# Reshaping a minibinder against gp17

Let's begin with the surface our binder covers on gp17, a tail completion protein from the Pseudomonas putida group. It is a largely hydrophobic patch, built from the start of the chain, a helix, several strands and a loop with exposed backbone. Every structure and binding effect we discuss is computed, and none is measured in a laboratory.

Here is the target: MKYPPIFQVATADPEVLSLLGASPVRLYMFGLAPDKPVGTYAVWQVVRGSPDNFLAGRPDVEAYGLQVDVYAPTAALARAAGHAIEYAIELSARVTGYNGESLETETGLYRYSFEVDWVVQR

And our 88-residue starting binder: MPRELSEISEEEFEKIAEELIKIIVKYIEKHGVEKDFKELEEQIEMMVYNYLPQTHNLLIDSPEDEEVFDRMADYVKEEVRKILEERR

Backbone model:
Amino acid sequence: MKYPPIFQVATADPEVLSLLGASPVRLYMFGLAPDKPVGTYAVWQVVRGSPDNFLAGRPDVEAYGLQVDVYAPTAALARAAGHAIEYAIELSARVTGYNGESLETETGLYRYSFEVDWVVQR
Amino acid sequence: MPRELSEISEEEFEKIAEELIKIIVKYIEKHGVEKDFKELEEQIEMMVYNYLPQTHNLLIDSPEDEEVFDRMADYVKEEVRKILEERR
């Protein structure tokens, strides 16, 4: 497929489901998330597009940089869900960065943020 | 239990496409348009690709599923383009 299948890969892992729920799973693409999700949830977005000039030897490969933000009522829950997503996707993508943890004062939710490089075949 | 995208009825196809059109227009109104419509079309297509499994528990993993996905993405992109042109 042309796009990173992060939802399908992550939600195949039962630990992710235990932390983000099932029916619905609280893992959302940016732009498709509800206004005020409840409980522990994650939002992901593309922050770097595929490079056009990726060496002549690999024209069929698209690389996406994703940012994943996990929000939860406690820092421990945010970190646990973030680690669960990282573990669930590690065979399909490369976790490349840790953006930090913070308290979002407006909502009172703790945030765990990380980055992923996801390579897909066209 | 997930269903294959190719299993949906014409009525389901139309309903899901209309949901996506509304969501995507709202997204564009809130966040603005990319540099040109081609970049926006890629964003729209990615939103369709992810909305189907996320919201409707639909699989896109067969050639038949991909054909339905392409039809839906093309339809949604064209309808969004029309709406944006009407608002210029």
């Amino acid at each position: 497929m042309k796009y990173p299948p992060i939802f399908q890969v992550a939600t195949a892992d039962p630990e992710v489901l235990s932390l983000l729920g099932a029916s619905p799973v609280r893992l959302y693409m940016f732009g498709l998330a509800p206004d005020k999700p409840v409980g522990t949830y994650a939002v992901w977005q593309v922050v770097r597009g595929s490079p056009d000039n990726f060496l002549a030897g690999r024209p069929d490969v698209e690389a996406y940089g994703l940012q994943v933000d996990v929000y939860a009522p406690t820092a421990a829950l945010a970190r646990a869900a973030g680690h669960a997503i990282e573990y669930a996707i590690e065979l399909s993508a490369r976790v490349t960065g840790y953006n930090g943890e913070s308290l979002e004062t407006e909502t009172g939710l703790y945030r765990y943020s990380f980055e992923v490089d996801w390579v897909v075949q066209r | 239990m997930p269903r294959e995208l190719s299993e949906i009825s014409e009525e389901e196809f139309e309903k899901i496409a209309e949901e996506l059109i509304k969501i995507i227009v709202k997204y564009i109104e809130k966040h603005g348009v990319e540099k040109d419509f081609k970049e926006l079309e890629e964003q729209i297509e990615m939103m369709v690709y992810n909305y189907l499994p996320q919201t409707h528990n639909l699989l896109i993993d067969s050639p038949e599923d991909e054909e339905v996905f392409d039809r839906m993405a093309d339809y949604v992109k064209e309808e969004v383009r029309k709406i944006l042109e009407e608002r210029r």

The binder's second helix makes most of the contacts. Each design modifies the best one so far, which we call the working design.

## Pro2→Phe + Tyr49→Phe

Set against the start, Pro2→Phe + Tyr49→Phe is predicted to bind better. Without its hydroxyl, ring 49 keeps the target's Met1 and Tyr3 and adds Pro5, plausibly suiting that nonpolar corner. The binder's Phe2 makes no lasting contact, but we cannot separate the contributions here. We keep both changes.

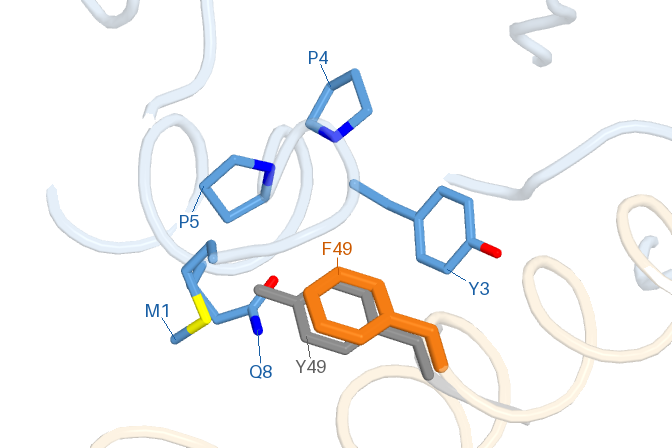
Tyr49→Phe is shown with the old side chain gray, the new one orange, and target residues including Met1, Tyr3 and Pro5 blue. Only one of the repeated predictions is pictured each time, with dashes for its possible hydrogen bonds; some don't hold up in repeat predictions, and the text doesn't count them.

## Gln54→Glu

Modelling Gln54→Glu suggests poorer binding. Glutamine rests against the target's Phe7 and Tyr28 and hydrogen-bonds to the backbone of Met29 and Leu32. Glutamate loses Tyr28 and Leu32, perhaps because its side chain cannot donate a hydrogen bond. Glutamine stays.

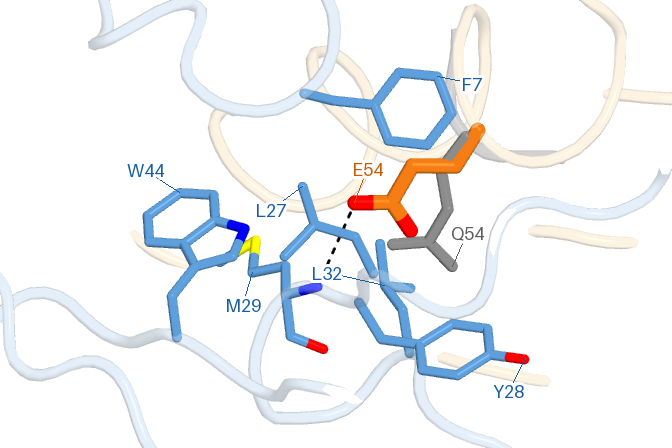
Gln54→Glu appears among target Phe7, Tyr28, Met29 and Leu32.

## Met47→Phe + Pro53→Tyr

Met47→Phe + Pro53→Tyr sharply lowers predicted affinity, and we drop it. Previously, Met47 touched the target's Met29 and Leu32, and Pro53 its Phe7 and Gln8. The variant cannot be placed reliably, so crowding by the rings is only a guess.

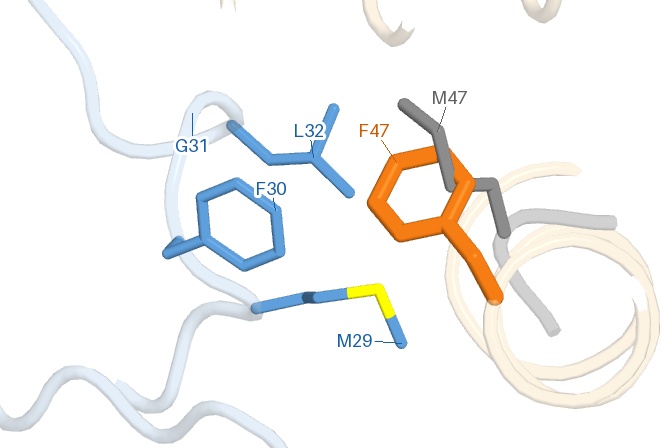
Met47→Phe is drawn with target Met29 through Leu32.

## Met47→Arg

Under Met47→Arg, computed binding is worse. Arginine keeps the target's Met29 but loses Leu32, suggesting that, in this setting, a charged tip covers the patch less well. We keep methionine.

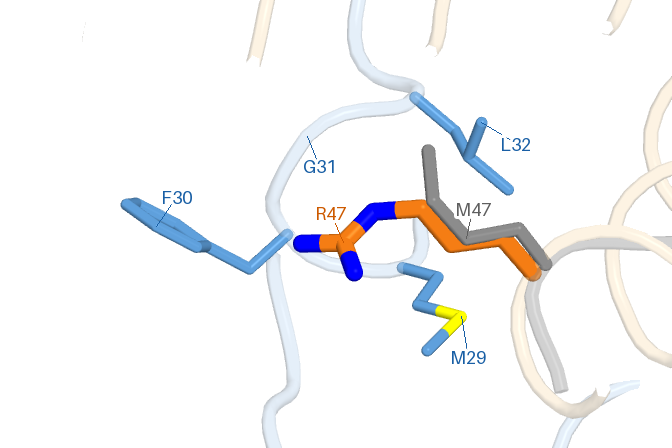
Met47→Arg is drawn with target Met29 through Leu32.

## Ile60→Val

Against the working design, Ile60→Val is predicted to be inferior. This loop residue goes from grazing the target's Met1 to grazing Gln8. Elsewhere, despite some new contacts, the binder's Met47 and Gln54 lose their hold on target Leu32, hinting at a wider shift. Isoleucine stays.

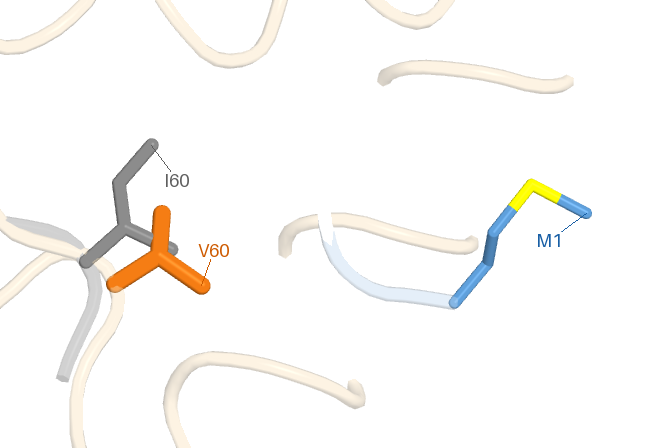
Ile60→Val appears with target Met1.

## Met46→Leu

Modelling Met46→Leu points to weaker binding. Leucine retains the target's Tyr3, Met29 and Val46 but misses Tyr64, while the binder's Pro53 leaves target Phe7. Methionine's longer, unbranched chain probably fits better, and we retain it.

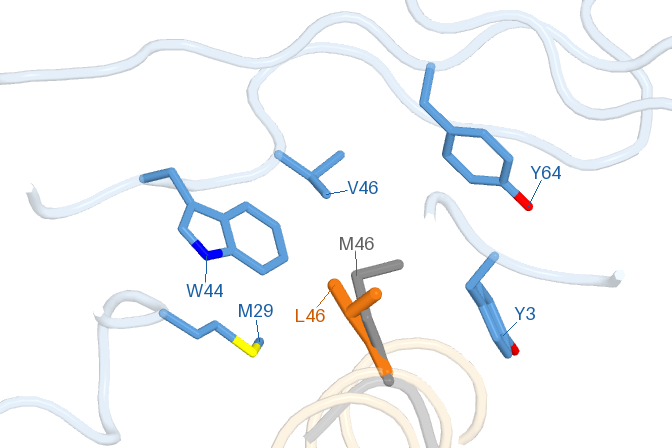
Met46→Leu appears among target Tyr3, Met29, Val46 and Tyr64.

## Phe49→Tyr + Ile60→Val

Phe49→Tyr + Ile60→Val greatly reduces expected affinity, so neither is kept. Ring 49 loses the target's Met1 and Pro5, Val60 has no stable partner, and Gln54's backbone bonds move from target Met29 and Leu32 to Leu27. Valine alone costs less, which suggests the hydroxyl is unwelcome.

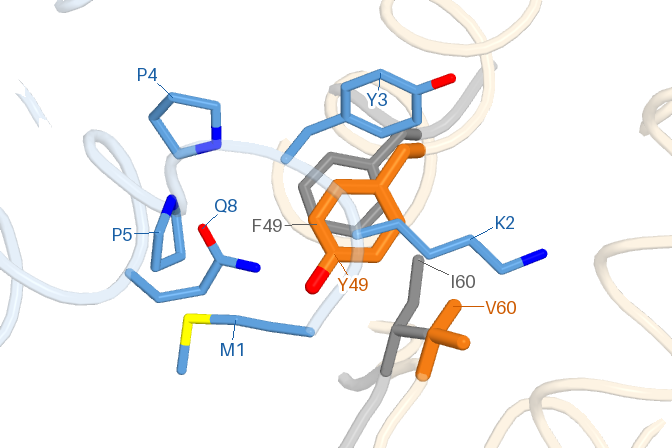
Phe49→Tyr + Ile60→Val is shown with target Met1, Tyr3 and Pro5.

## Asn50→Arg + Gln54→Asn

Under Asn50→Arg + Gln54→Asn, predicted binding is far worse, and we discard the pair. Arginine may be too large for Asn50's place against target Met29 and Trp44, and asparagine too short for Gln54's backbone bonds. With no trustworthy pose, we cannot tell.

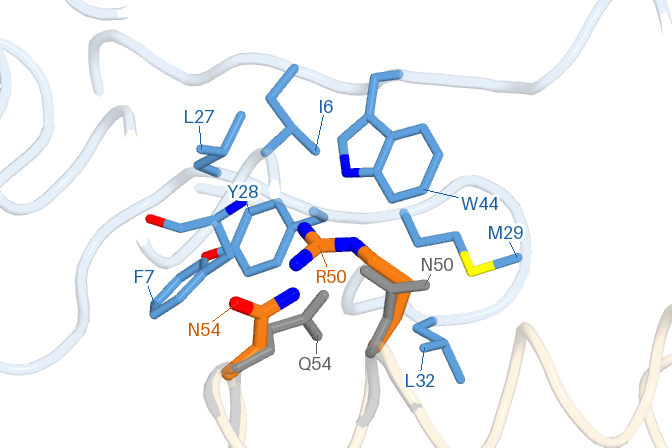
Asn50→Arg + Gln54→Asn is laid onto the earlier design's pose, beside target Met29, Leu32 and Trp44.

## Gln43→Tyr

Compared with the working design, Gln43→Tyr is predicted to bind less well. Glutamine only brushes the target's Met29, whereas tyrosine lies against it and hydrogen-bonds to Phe30's backbone. These gains don't explain the result. Glutamine stays.

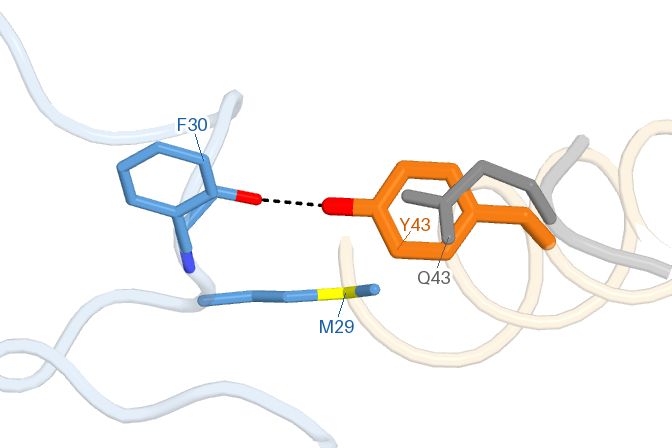
Gln43→Tyr appears beside target Met29 and Phe30.

## His31→Tyr + Pro53→Ala

Modelling His31→Tyr + Pro53→Ala suggests better binding. Position 31, in the first helix, still meets target Phe30, while position 53 keeps Phe7 and releases Gln8. The binder's Gln54 and Ile60 settle against target Leu32 and Met1, respectively. Tyrosine may offer a better aromatic partner, or alanine may relax the second helix. Both go forward.

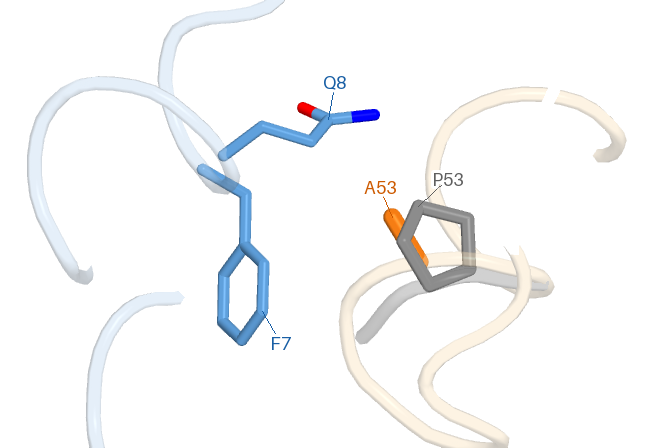
Pro53→Ala appears beside target Phe7 and Gln8.

## Asn50→Ala

Asn50→Ala raises predicted affinity and joins the working design. Alanine touches the same target residues, Met29 and Trp44, though the binder's Met47 loses target Gly31. A small, helix-friendly methyl group probably suits this hydrophobic spot better than a polar amide.

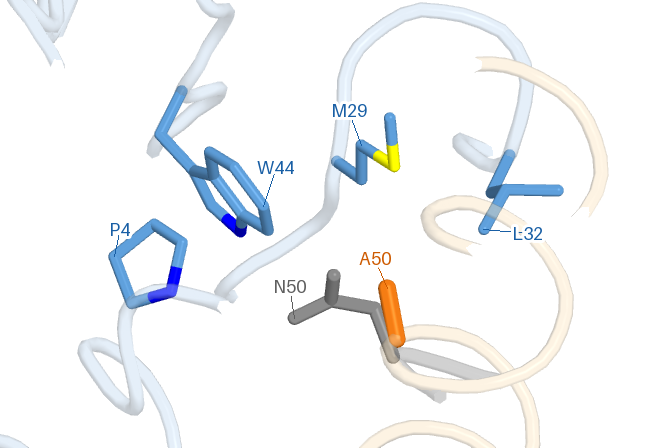
Asn50→Ala is shown with target Met29 and Trp44.

## Gln54→Arg + Ile60→Phe

With Gln54→Arg + Ile60→Phe, modelled binding is much worse. Phe60 keeps target Met1, but arginine bonds to the backbone of Val25 and Leu27 instead of Met29 and Leu32. Despite gains elsewhere, the binder's Met46 loses target Trp44 and Tyr64, so the central packing may be displaced. We keep neither.

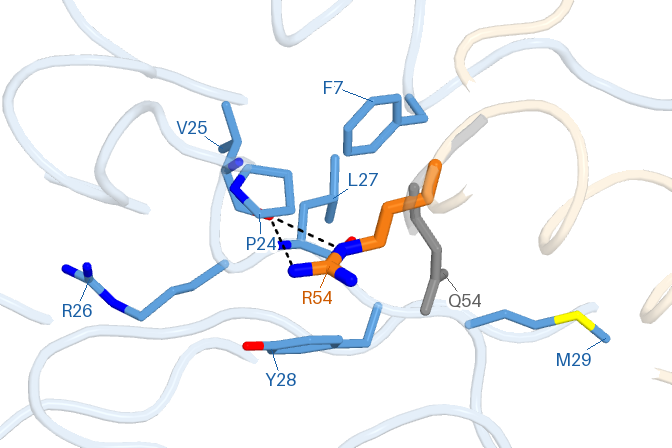
Gln54→Arg appears among target Phe7, Val25, Leu27 and Met29.

## Lys38→Leu + Asn57→Gly

Lys38→Leu + Asn57→Gly is about level with the working design in predicted binding. Neither side chain at 38 steadily engages the target, and the loop glycine gives up only a glancing touch on target Phe7. Little changes at the interface, and the pair is not adopted.

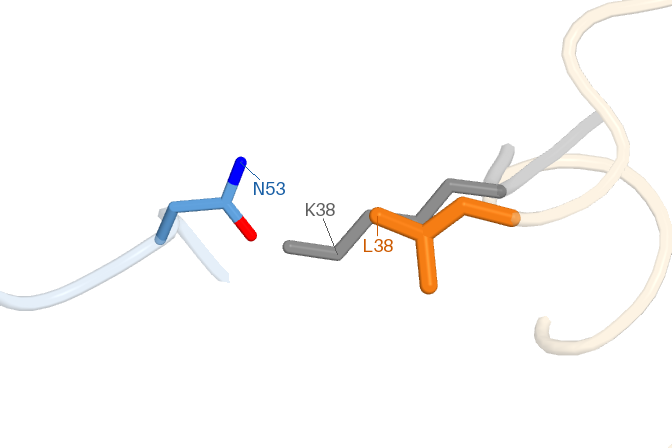
Lys38→Leu is drawn with target Asn53.

## Lys22→Pro + Ile60→Val

Modelling Lys22→Pro + Ile60→Val indicates stronger binding, and we adopt both. Position 22 stays off the interface, and Val60 keeps target Met1. The binder's Phe2 now reaches target Gln8, while its Glu42 and Phe69 reach Tyr3. Proline might bend the first helix and adjust the fit. Valine alone hurt earlier, but the background has changed, so credit is uncertain.

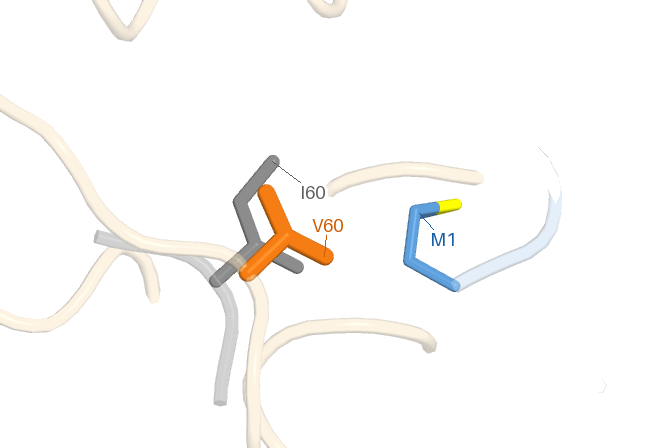
Ile60→Val is shown beside target Met1.

## Met46→Trp + Phe49→Leu

Met46→Trp + Phe49→Leu cuts predicted affinity steeply. Position 46 loses the target's Trp44, and position 49 loses Pro5. A rigid indole may fit poorly where methionine flexes, and leucine may lack the ring's reach. Neither is retained.

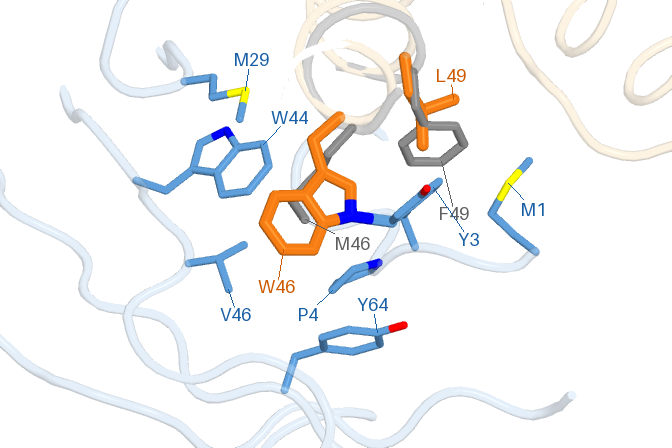
Met46→Trp + Phe49→Leu appears among target Met1, Tyr3, Trp44 and Tyr64.

## Met47→Arg + Gln54→Glu

Under Met47→Arg + Gln54→Glu, computed binding is essentially unaffected, although each hurt alone earlier. Arginine now retains target Met29 and Leu32 and bonds to Phe30's backbone. Glutamate loses target Leu32 but hydrogen-bonds to Trp44. These bonds may offset packing lost elsewhere on Trp44 and Leu32. The working design stands.

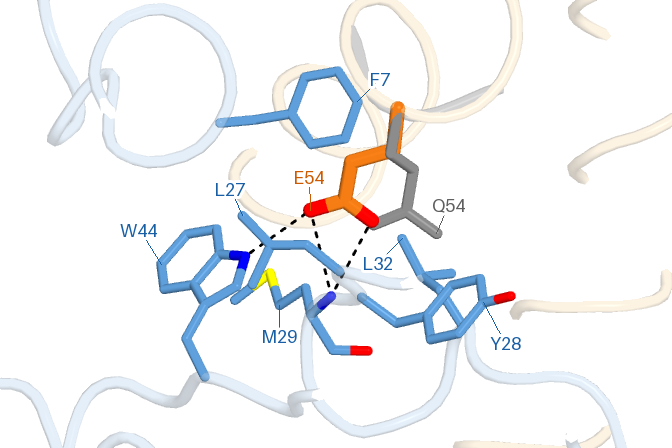
Gln54→Glu is drawn with target Met29, Leu32 and Trp44.

## Phe49→Leu + Val60→Lys

Set against the working design, Phe49→Leu + Val60→Lys is predicted to bind worse. Leucine loses the target's Met1 and Pro5, and lysine leaves Met1 to skim Gln8. The binder's Met46 also loses target Met29 and Trp44. Poorer hydrophobic cover is a likely cause, and we drop the pair.

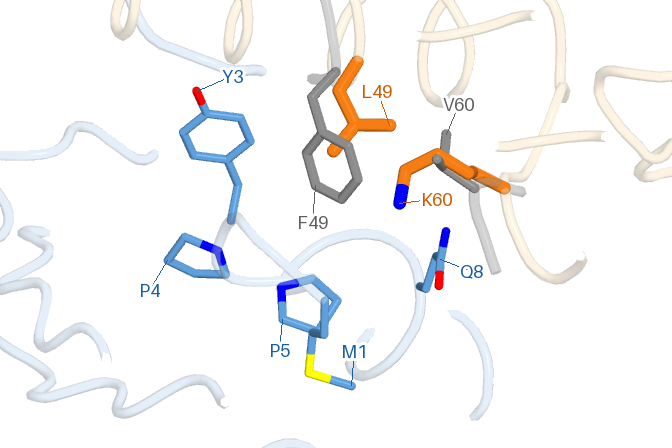
Phe49→Leu + Val60→Lys appears with target Met1, Tyr3, Pro5 and Gln8.

## What gp17 asks of a binder

Our best design carries Pro2→Phe + Lys22→Pro + His31→Tyr + Tyr49→Phe + Asn50→Ala + Pro53→Ala + Ile60→Val. It is predicted to bind far better than the start, with a confidently modelled interface.

Here is its sequence: MFRELSEISEEEFEKIAEELIPIIVKYIEKYGVEKDFKELEEQIEMMVFAYLAQTHNLLVDSPEDEEVFDRMADYVKEEVRKILEERR

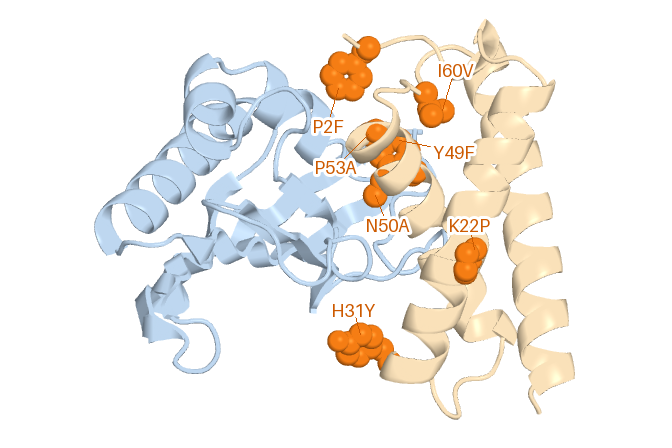
The final complex shows the target in pale blue and the binder in pale orange, with changed side chains as orange spheres.

So what do the predictions favor? Along the binder's second helix, they favor flexible methionine at 46, reaching target Trp44 and Tyr64, and phenylalanine at 49, covering Met1, Tyr3 and Pro5. Alanine suits 50 and, less certainly, 53. Met47 against target Met29 and Leu32, and Gln54 bonding to their backbone, are the dependable choices, although a charged pair is tolerated in one background.

Around that core, the binder's Tyr27 and Tyr31 cover target Phe30, Glu45 forms a salt bridge with target Lys2, and a nonpolar residue at 60 meets target Met1.

The predictions discourage leucine at 46, tyrosine at 43, and the tested combinations that replace Phe49 or put bulky residues at 46, 50, 53 or 54. Above all, they favor preserving the central hydrophobic fit, since extra contacts elsewhere do not reliably make up for disturbing it.